Engineer: The target is DNA primase from Bacteroidota: MKRIIIDHSKVTDEILNIIMEDYPDGYTDRDVLKFKNHKGELIEALEIKLGEDIYLVKVGTKLDKAIDNFVEENEDEDNEPADDLEVDEDLLKGEDSDDDED

The starting minibinder is: SLFLKYFYMAKELLRRLYNRLGGNYDAVPPKETFKVDMEVVRRVSIRELRTIIKLLEIAKRAAPPDMPPEERRKLINAKYNIKKFRKVLREKLQ

The predicted pose of the binder on its target:
Amino acid sequence: MKRIIIDHSKVTDEILNIIMEDYPDGYTDRDVLKFKNHKGELIEALEIKLGEDIYLVKVGTKLDKAIDNFVEENEDEDNEPADDLEVDEDLLKGEDSDDDED
Amino acid sequence: SLFLKYFYMAKELLRRLYNRLGGNYDAVPPKETFKVDMEVVRRVSIRELRTIIKLLEIAKRAAPPDMPPEERRKLINAKYNIKKFRKVLREKLQ
């Protein structure tokens, strides 16, 4: 088992997919490991287990951008454009309206 | 923020549907990240799935361009989940 520190530029699509699945609300400060390197610089990273290895992926704006780009690449199938702008208010008003059925 | 309002409305509705369906998803604990289980998502009704998608779409449209990093990460995950949920909806409508 190895612990490997990588920055955003070395994050693979496989690692990005694991991040999306393991942090469905986005990672939070609680998820971030914080430690100092030999220069005294604070390193903030997510722990991602992949096979027998553990990747410490540096967090920050650059990682967030890499994740955003990954999500956009998976937008090739766009079968619902912004034409459907209305919300079904019946489900939102379930407590006021008793139209909630199975 | 308006984004967070609709984001959490969608998450709350999804959580209630998980509990109603009796999945492995015992009410999301406050200290754990709510993980989407696609098998449960396939079991919700078309009407319910459409509403969840619409709430997330509204949140996405309401997202300001200068979000704090925490909120931006939620927006990115919302976009990811919208695509997964739309795929399931398409399958249900076929």
């Amino acid at each position: 088992m190895k612990r490997i520190i990588i920055d955003h530029s070395k994050v693979t699509d496989e690692i990005l997919n694991i991040i999306m699945e393991d942090y469905p609300d986005g990672y939070t400060d609680r998820d971030v490991l914080k430690f100092k390197n030999h220069k005294g610089e604070l390193i903030e990273a997510l722990e991602i287990k992949l096979g027998e290895d553990i990747y410490l992926v540096k967090v920050g704006t650059k990682l967030d951008k890499a994740i955003d780009n990954f999500v956009e690449e998976n937008e090739d199938e766009d079968n619902e454009p912004a034409d459907d702008l209305e919300v079904d208010e019946d489900l939102l008003k379930g407590e006021d309206s008793d139209d909630d059925e199975d | 923020s308006l984004f967070l309002k609709y984001f959490y409305m969608a998450k709350e509705l999804l959580r209630r549907l998980y509990n109603r369906l009796g999945g492995n998803y015992d009410a999301v604990p406050p200290k754990e990240t709510f993980k989407v289980d696609m098998e449960v998502v396939r079991r919700v009704s078309i009407r319910e799935l459409r509403t969840i998608i619409k709430l997330l779409e509204i949140a996405k449209r309401a997202a300001p361009p200068d979000m704090p990093p925490e909120e931006r990460r939620k927006l990115i995950n919302a976009k990811y989940n919208i695509k997964k949920f739309r795929k399931v909806l398409r399958e249900k409508l076929q």

Analyst: Every structure and binding outcome here is computed, with no measurement behind it.

Engineer: Does F7->H + R47->N make this design a weaker binder?

Analyst: No, predicted binding is about unchanged. In helix 1, F7 rests against the target's D25, while H7 hydrogen-bonds to it. In helix 3, N47 loses the arginine's salt bridge to target D88 and only grazes L91. Contacts shift elsewhere too, so gains may offset losses. The starting design remains the parent, the best design so far, on which each candidate is built.

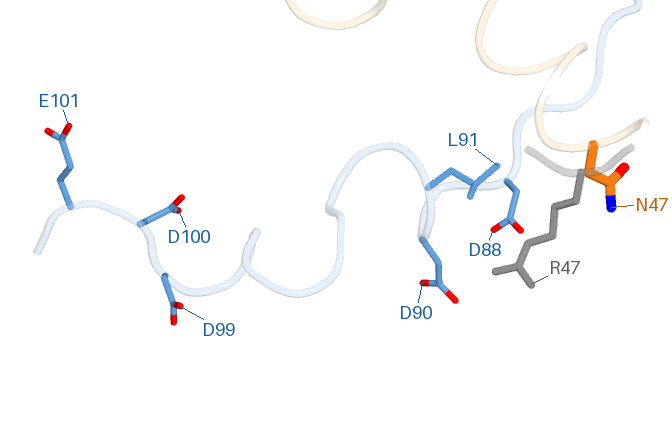
R47->N near target D88 and L91, with the old side chain gray, the new one orange and target residues blue. Only one of the repeated predictions is pictured each time, with dashes for its possible hydrogen bonds; the text follows the consensus of the predictions, so the two can differ.

Engineer: Does K84->R hurt or help binding?

Analyst: Neither, in the predictions. Both side chains at this helix 4 position are positive and form a salt bridge with the target's E21. The parent stays.

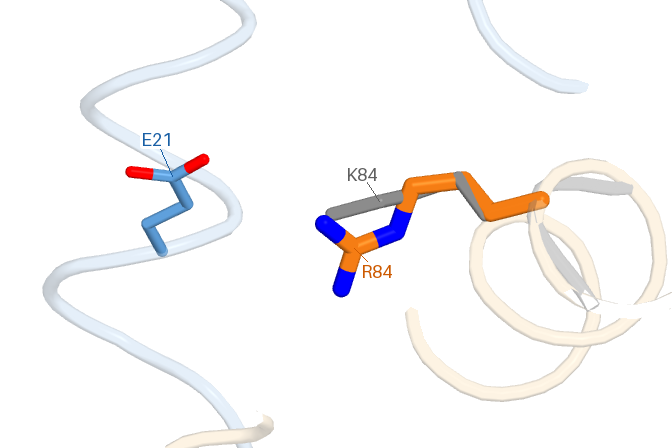
K84->R beside target E21, with the old binder laid onto the new pose.

Engineer: Is N81->Q an improvement?

Analyst: Yes, a predicted improvement, and it becomes the parent. Asparagine and the longer glutamine both just brush the target's P24 from helix 4, so the local contact doesn't explain it. Elsewhere, binder T33 now meets target D25 and binder I53 meets target L85, suggesting an indirect change in fit.

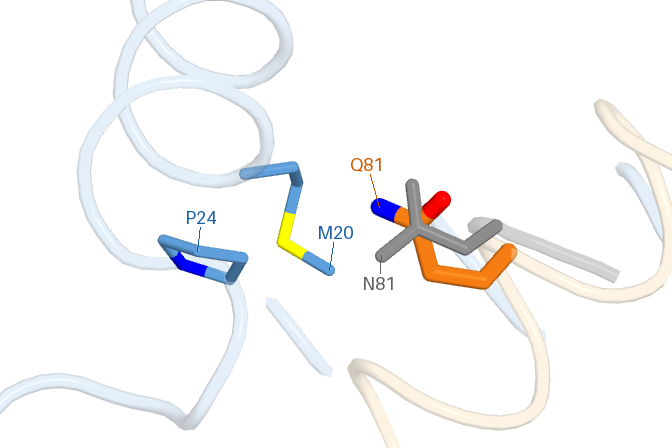
N81->Q with target M20 and P24.

Engineer: Is L55->F an upgrade or a downgrade?

Analyst: Neither; it is modelled as a sideways move, and L55 stays. From helix 3, leucine lies against the target's L92, and phenylalanine reaches V87 as well. Either hydrophobic side chain seems adequate for this nonpolar patch.

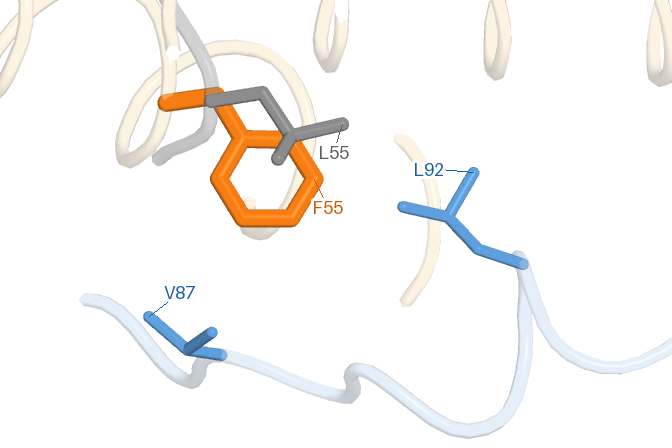
L55->F with target V87 and L92.

Engineer: How does K79->N + R90->M fare against the parent?

Analyst: It is predicted to fare worse and is dropped. Both sit in helix 4. K79 forms salt bridges with the target's E72 and E75, whereas N79 just leans on V71. R90 skims target E80, and M90 settles against P81. Removing positive charge beside so acidic a surface may be the cost, but neither substitution can be blamed individually.

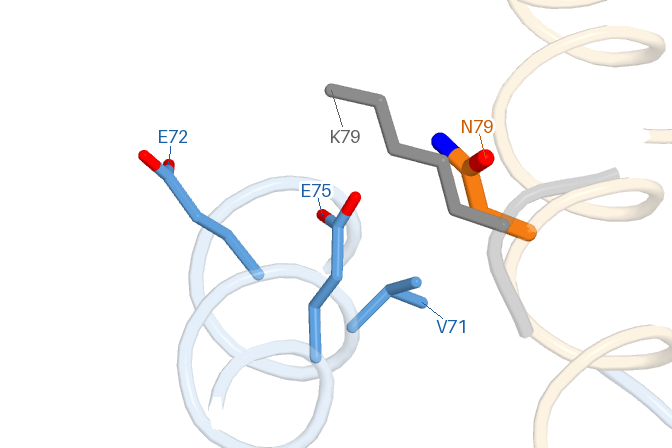
K79->N with target V71, E72 and E75.

Engineer: Tell me whether K11->G affects binding.

Analyst: It seems to: predicted binding weakens, so K11 stays. That helix 1 lysine forms a salt bridge with the target's D25, and the glycine candidate can't be placed reliably on the target. Glycine removes the charged side chain and tends to loosen helices, and either could matter.

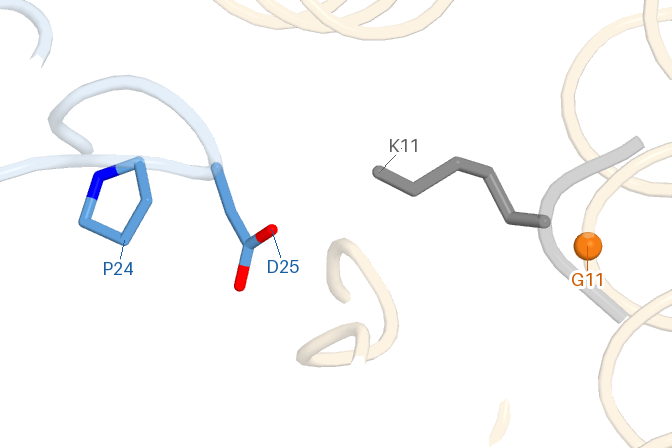
K11->G with target P24 and D25.

Engineer: Does F34->L + K35->E make it a weaker binder?

Analyst: Yes, far weaker by prediction, and neither is kept. In the parent's helix 2, F34 lightly touches target P24 and K35 pairs with target D22. The candidate's pose is too uncertain to read contacts from. Glutamate could be repelled by the target's E21, D22 and D25, though losing the aromatic ring may also contribute.

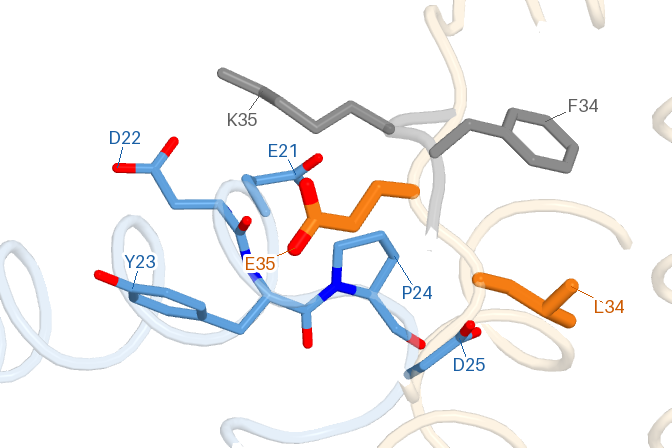
F34->L + K35->E near target E21, D22 and P24, with the candidate laid onto the parent's pose.

Engineer: Say whether L13->I hurts or helps.

Analyst: Neither, as computed, so L13 stays. This helix 1 leucine touches the target's L91, and the similarly hydrophobic isoleucine touches L92 too. Meanwhile binder T33 leaves target D25, and binder K83 loses its hydrogen bond to the backbone of target N74.

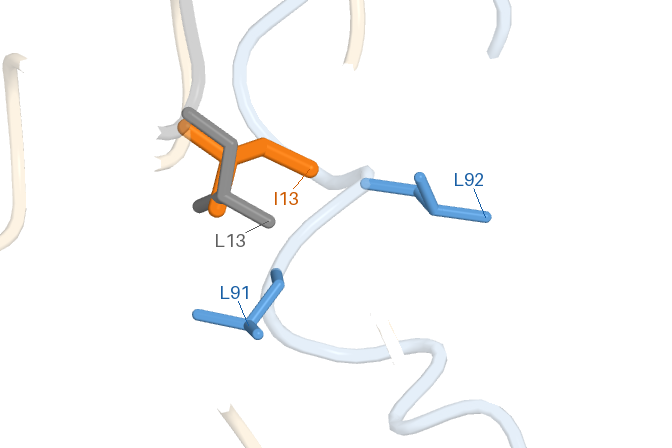
L13->I with target L91 and L92.

Engineer: Does K83->V improve binding?

Analyst: No; predicted binding is neither better nor worse, and the parent stands. In helix 4, K83 hydrogen-bonds to the backbone of target N74 and forms a salt bridge with E77. Valine can do neither, but sits against target E75, as binder K79 now does too. That packing may compensate.

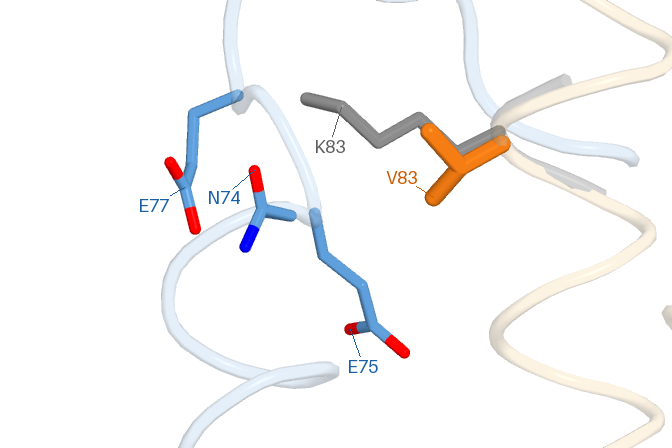
K83->V with target N74, E75 and E77.

Engineer: Is K79->M an upgrade or a downgrade?

Analyst: A sideways move in the predictions, so K79 stays. Methionine trades the salt bridges to target E72 and E75 for nonpolar contact with V71. Those bridges therefore look replaceable, and their loss alone probably doesn't explain the K79->N + R90->M result.

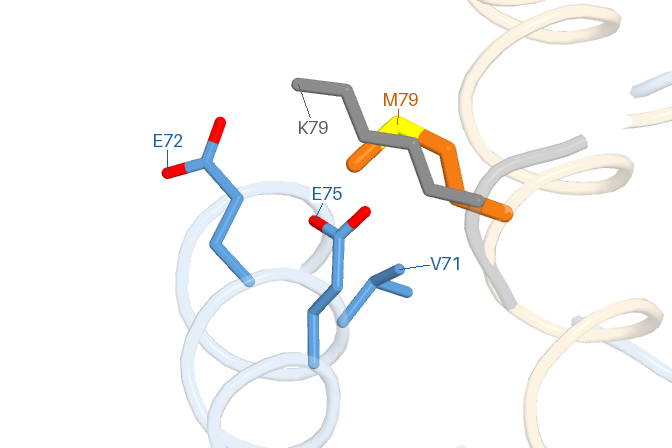
K79->M with target V71, E72 and E75.

Engineer: How does V41->I + K54->R compare with the parent?

Analyst: It fares worse in the modelling and is set aside. Position 41, in helix 2, has no lasting target contact with either side chain. In helix 3, K54 lies along target L85 and V87, while R54 instead hydrogen-bonds to the E86 backbone. Other losses include binder I53's contact with target L85 and binder R72's salt bridge to target D68. This pair alone can't show which substitution is responsible.

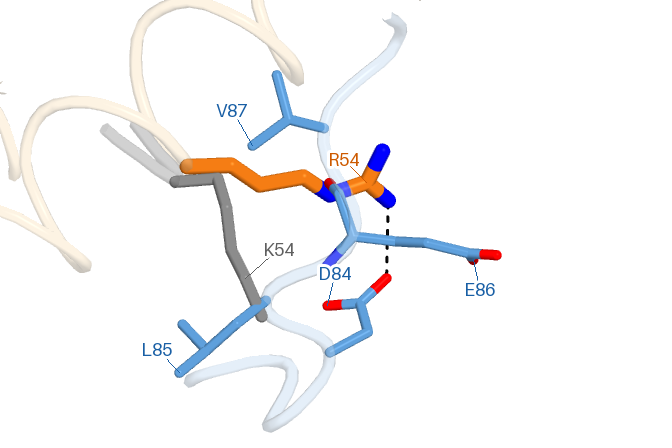
K54->R with target D84, L85, E86 and V87.

Engineer: Does K54->R by itself affect binding?

Analyst: It doesn't appear to in the predictions, and K54 stays. Arginine keeps the charge and the contact with target V87, though not with L85. That points to V41->I, or the combination, for the previous decline. A bulkier residue might disturb the binder's own packing, but the contacts don't establish that.

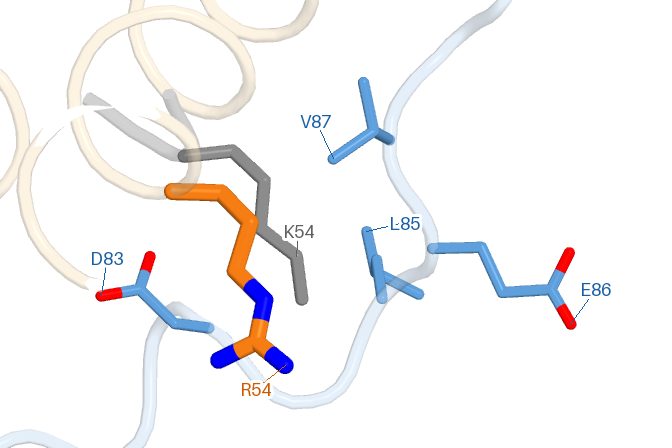
K54->R with target D83, L85, E86 and V87.

Engineer: Does R72->K + N77->R weaken binding?

Analyst: Yes, it is expected to be weaker, and the parent stands. In helix 4, R72 forms a salt bridge with target D68, and N77 nestles against target M20 and P24. No dependable pose emerges for the candidate. Arginine may be too large for the asparagine's place, or lysine may reach D68 less well; the effects aren't separated.

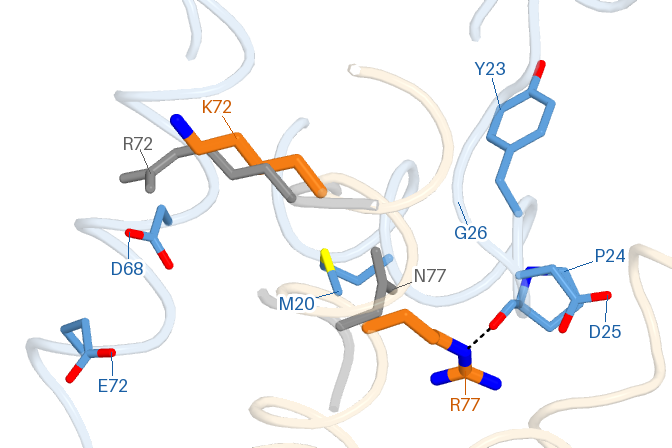
R72->K + N77->R near target M20, P24 and D68.

Engineer: Is D37->Y + P68->S an improvement?

Analyst: Yes, a large predicted improvement, and both join Q81 in the new parent. In helix 2, D37 has no stable target contact, whereas Y37 lies against the target's P24. Binder position 68, in a loop, has no steady contact either way. Binder K31 gains a salt bridge to target D22 and contact with Y23, while binder K35 and K84 lose their bridges to target D22 and E21. Aromatic rings pack well on proline, and removing a negative charge near this acidic loop may help, but a contribution from S68 can't be excluded.

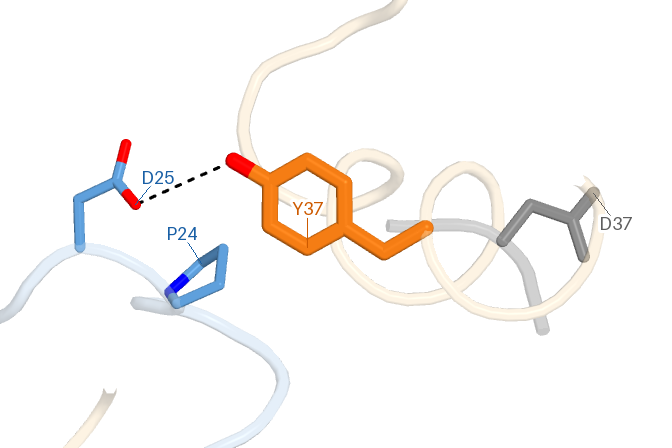
D37->Y near target P24 and D25, with the old binder laid onto the new pose.

Engineer: Is Y8->E + E70->A an upgrade or a downgrade?

Analyst: Neither, as modelled, and it isn't kept. Position 8 in helix 1 makes no consistent target contact before or after. In helix 4, alanine gives up only E70's glancing touch on target T28. Both positions seem peripheral, although binder R20 also loses its salt bridge to target E95.

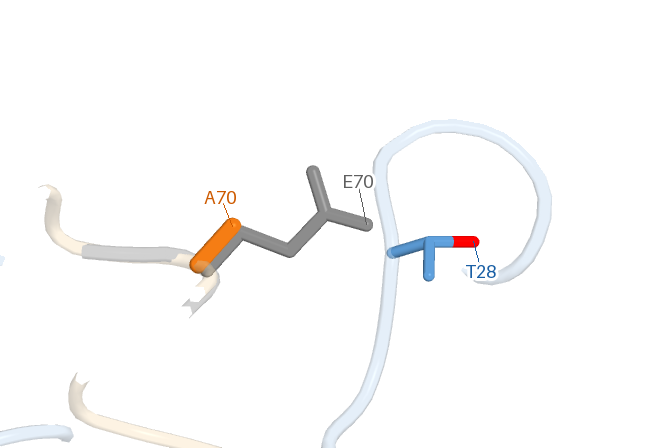
E70->A with target T28.

Engineer: How does I58->L + R61->Q fare against the parent?

Analyst: About equally, by prediction, so the parent stays. In helix 3, I58 and L58 both only graze the target's V87, and Q61 loses the arginine's faint contact with target A82. Binder K54 and E57 also let go of A82, suggesting that little depends on holding it.

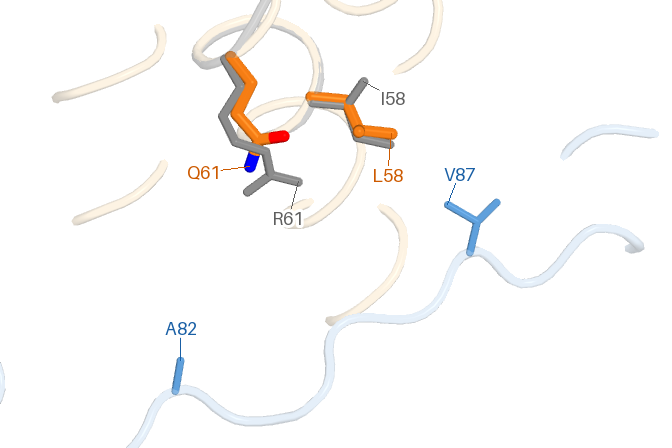
I58->L + R61->Q with target A82 and V87.

Engineer: Tell me whether K79->Y affects binding.

Analyst: It seems to: computed binding weakens, and K79 stays. Tyrosine swaps the salt bridge to target E72 for packing against F70, N74 and E75. Since methionine is tolerated in the earlier parent, lost charge alone is an unlikely explanation. The bulky ring may shift the binder, which would fit binder R20 and K31 losing their bridges to target E95 and D22.

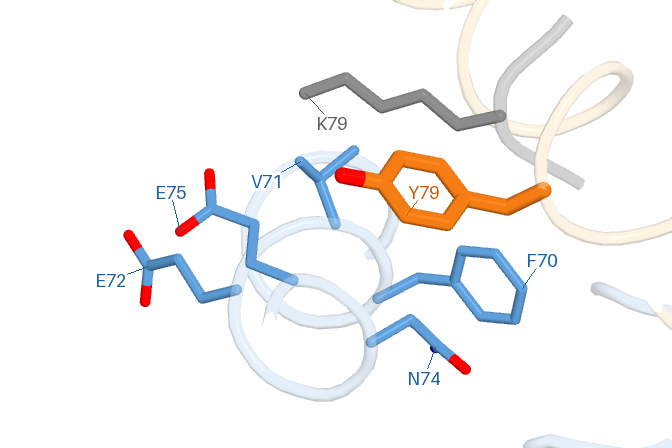
K79->Y near target F70, E72, N74 and E75.

Engineer: Does K35->R make it a weaker binder?

Analyst: No, predicted binding is essentially unchanged, and K35 stays. In this parent, neither lysine nor arginine at this helix 2 position holds a target contact, and the positive charge is preserved.

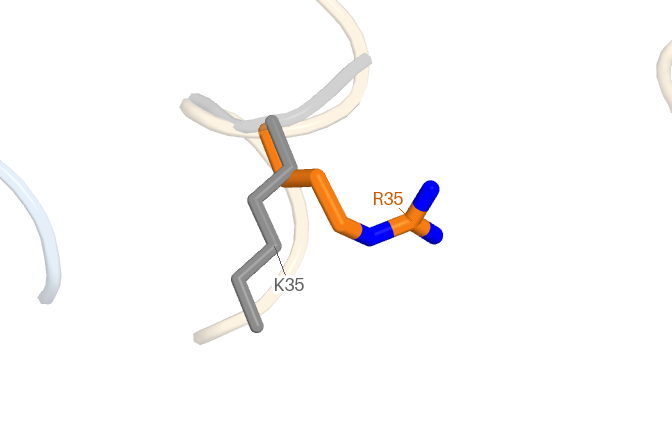
K35->R, with no target residue close enough to be drawn.

Engineer: Which design is best overall?

Analyst: The one carrying D37->Y + P68->S + N81->Q. It is predicted to bind far better than the start, with a confidently modelled interface. Its sequence is: SLFLKYFYMAKELLRRLYNRLGGNYDAVPPKETFKVYMEVVRRVSIRELRTIIKLLEIAKRAAPPDMSPEERRKLINAKYQIKKFRKVLREKLQ

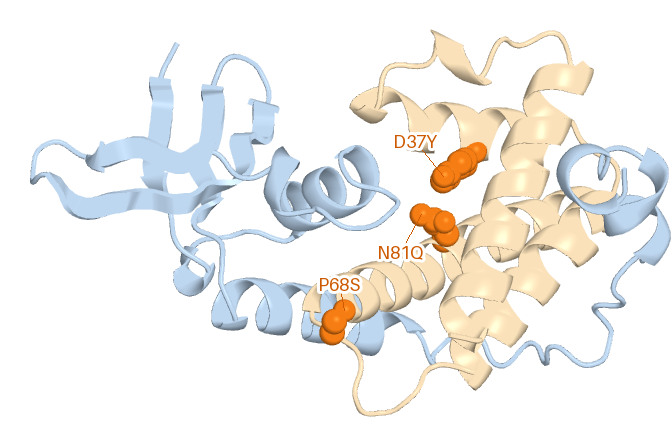
The whole final complex, with the target pale blue, the binder pale orange and the side chains that differ from the start as orange spheres.

Engineer: What does this target want from a binder?

Analyst: The predictions favor positive side chains around patches of close packing. At the target's D22 to D25 stretch, that means binder K11 and K31 for salt bridges, with aromatic F34 and Y37 and compact N77 against P24. Binder Q81 hydrogen-bonds to that proline's backbone in the final design. Q81 and K11 have support from single substitutions, while Y37's benefit is seen only alongside S68.

Along helix 4, binder R72, R73 and K79 pair with target D68, D64 and E72, while I76 and Y80 supply nonpolar surface for target V71, and Y80 hydrogen-bonds to target N17 and E21. Binder M9, T51, I53, K54 and L55 cover the target's hydrophobic L85, V87, L91 and L92. Several of these positions are never varied, so their roles rest on modelled contacts alone.

The predictions disfavor glycine at binder position 11 and tyrosine at 79. They also disfavor the pairs K79->N + R90->M, V41->I + K54->R, R72->K + N77->R and especially F34->L + K35->E. The likely lessons are to avoid negative charge facing the target's D22 region and to be wary of extra bulk at 77 and 79. Some salt bridges are dispensable, and extra hydrophobic contact at binder position 13 or 55 brings no predicted gain.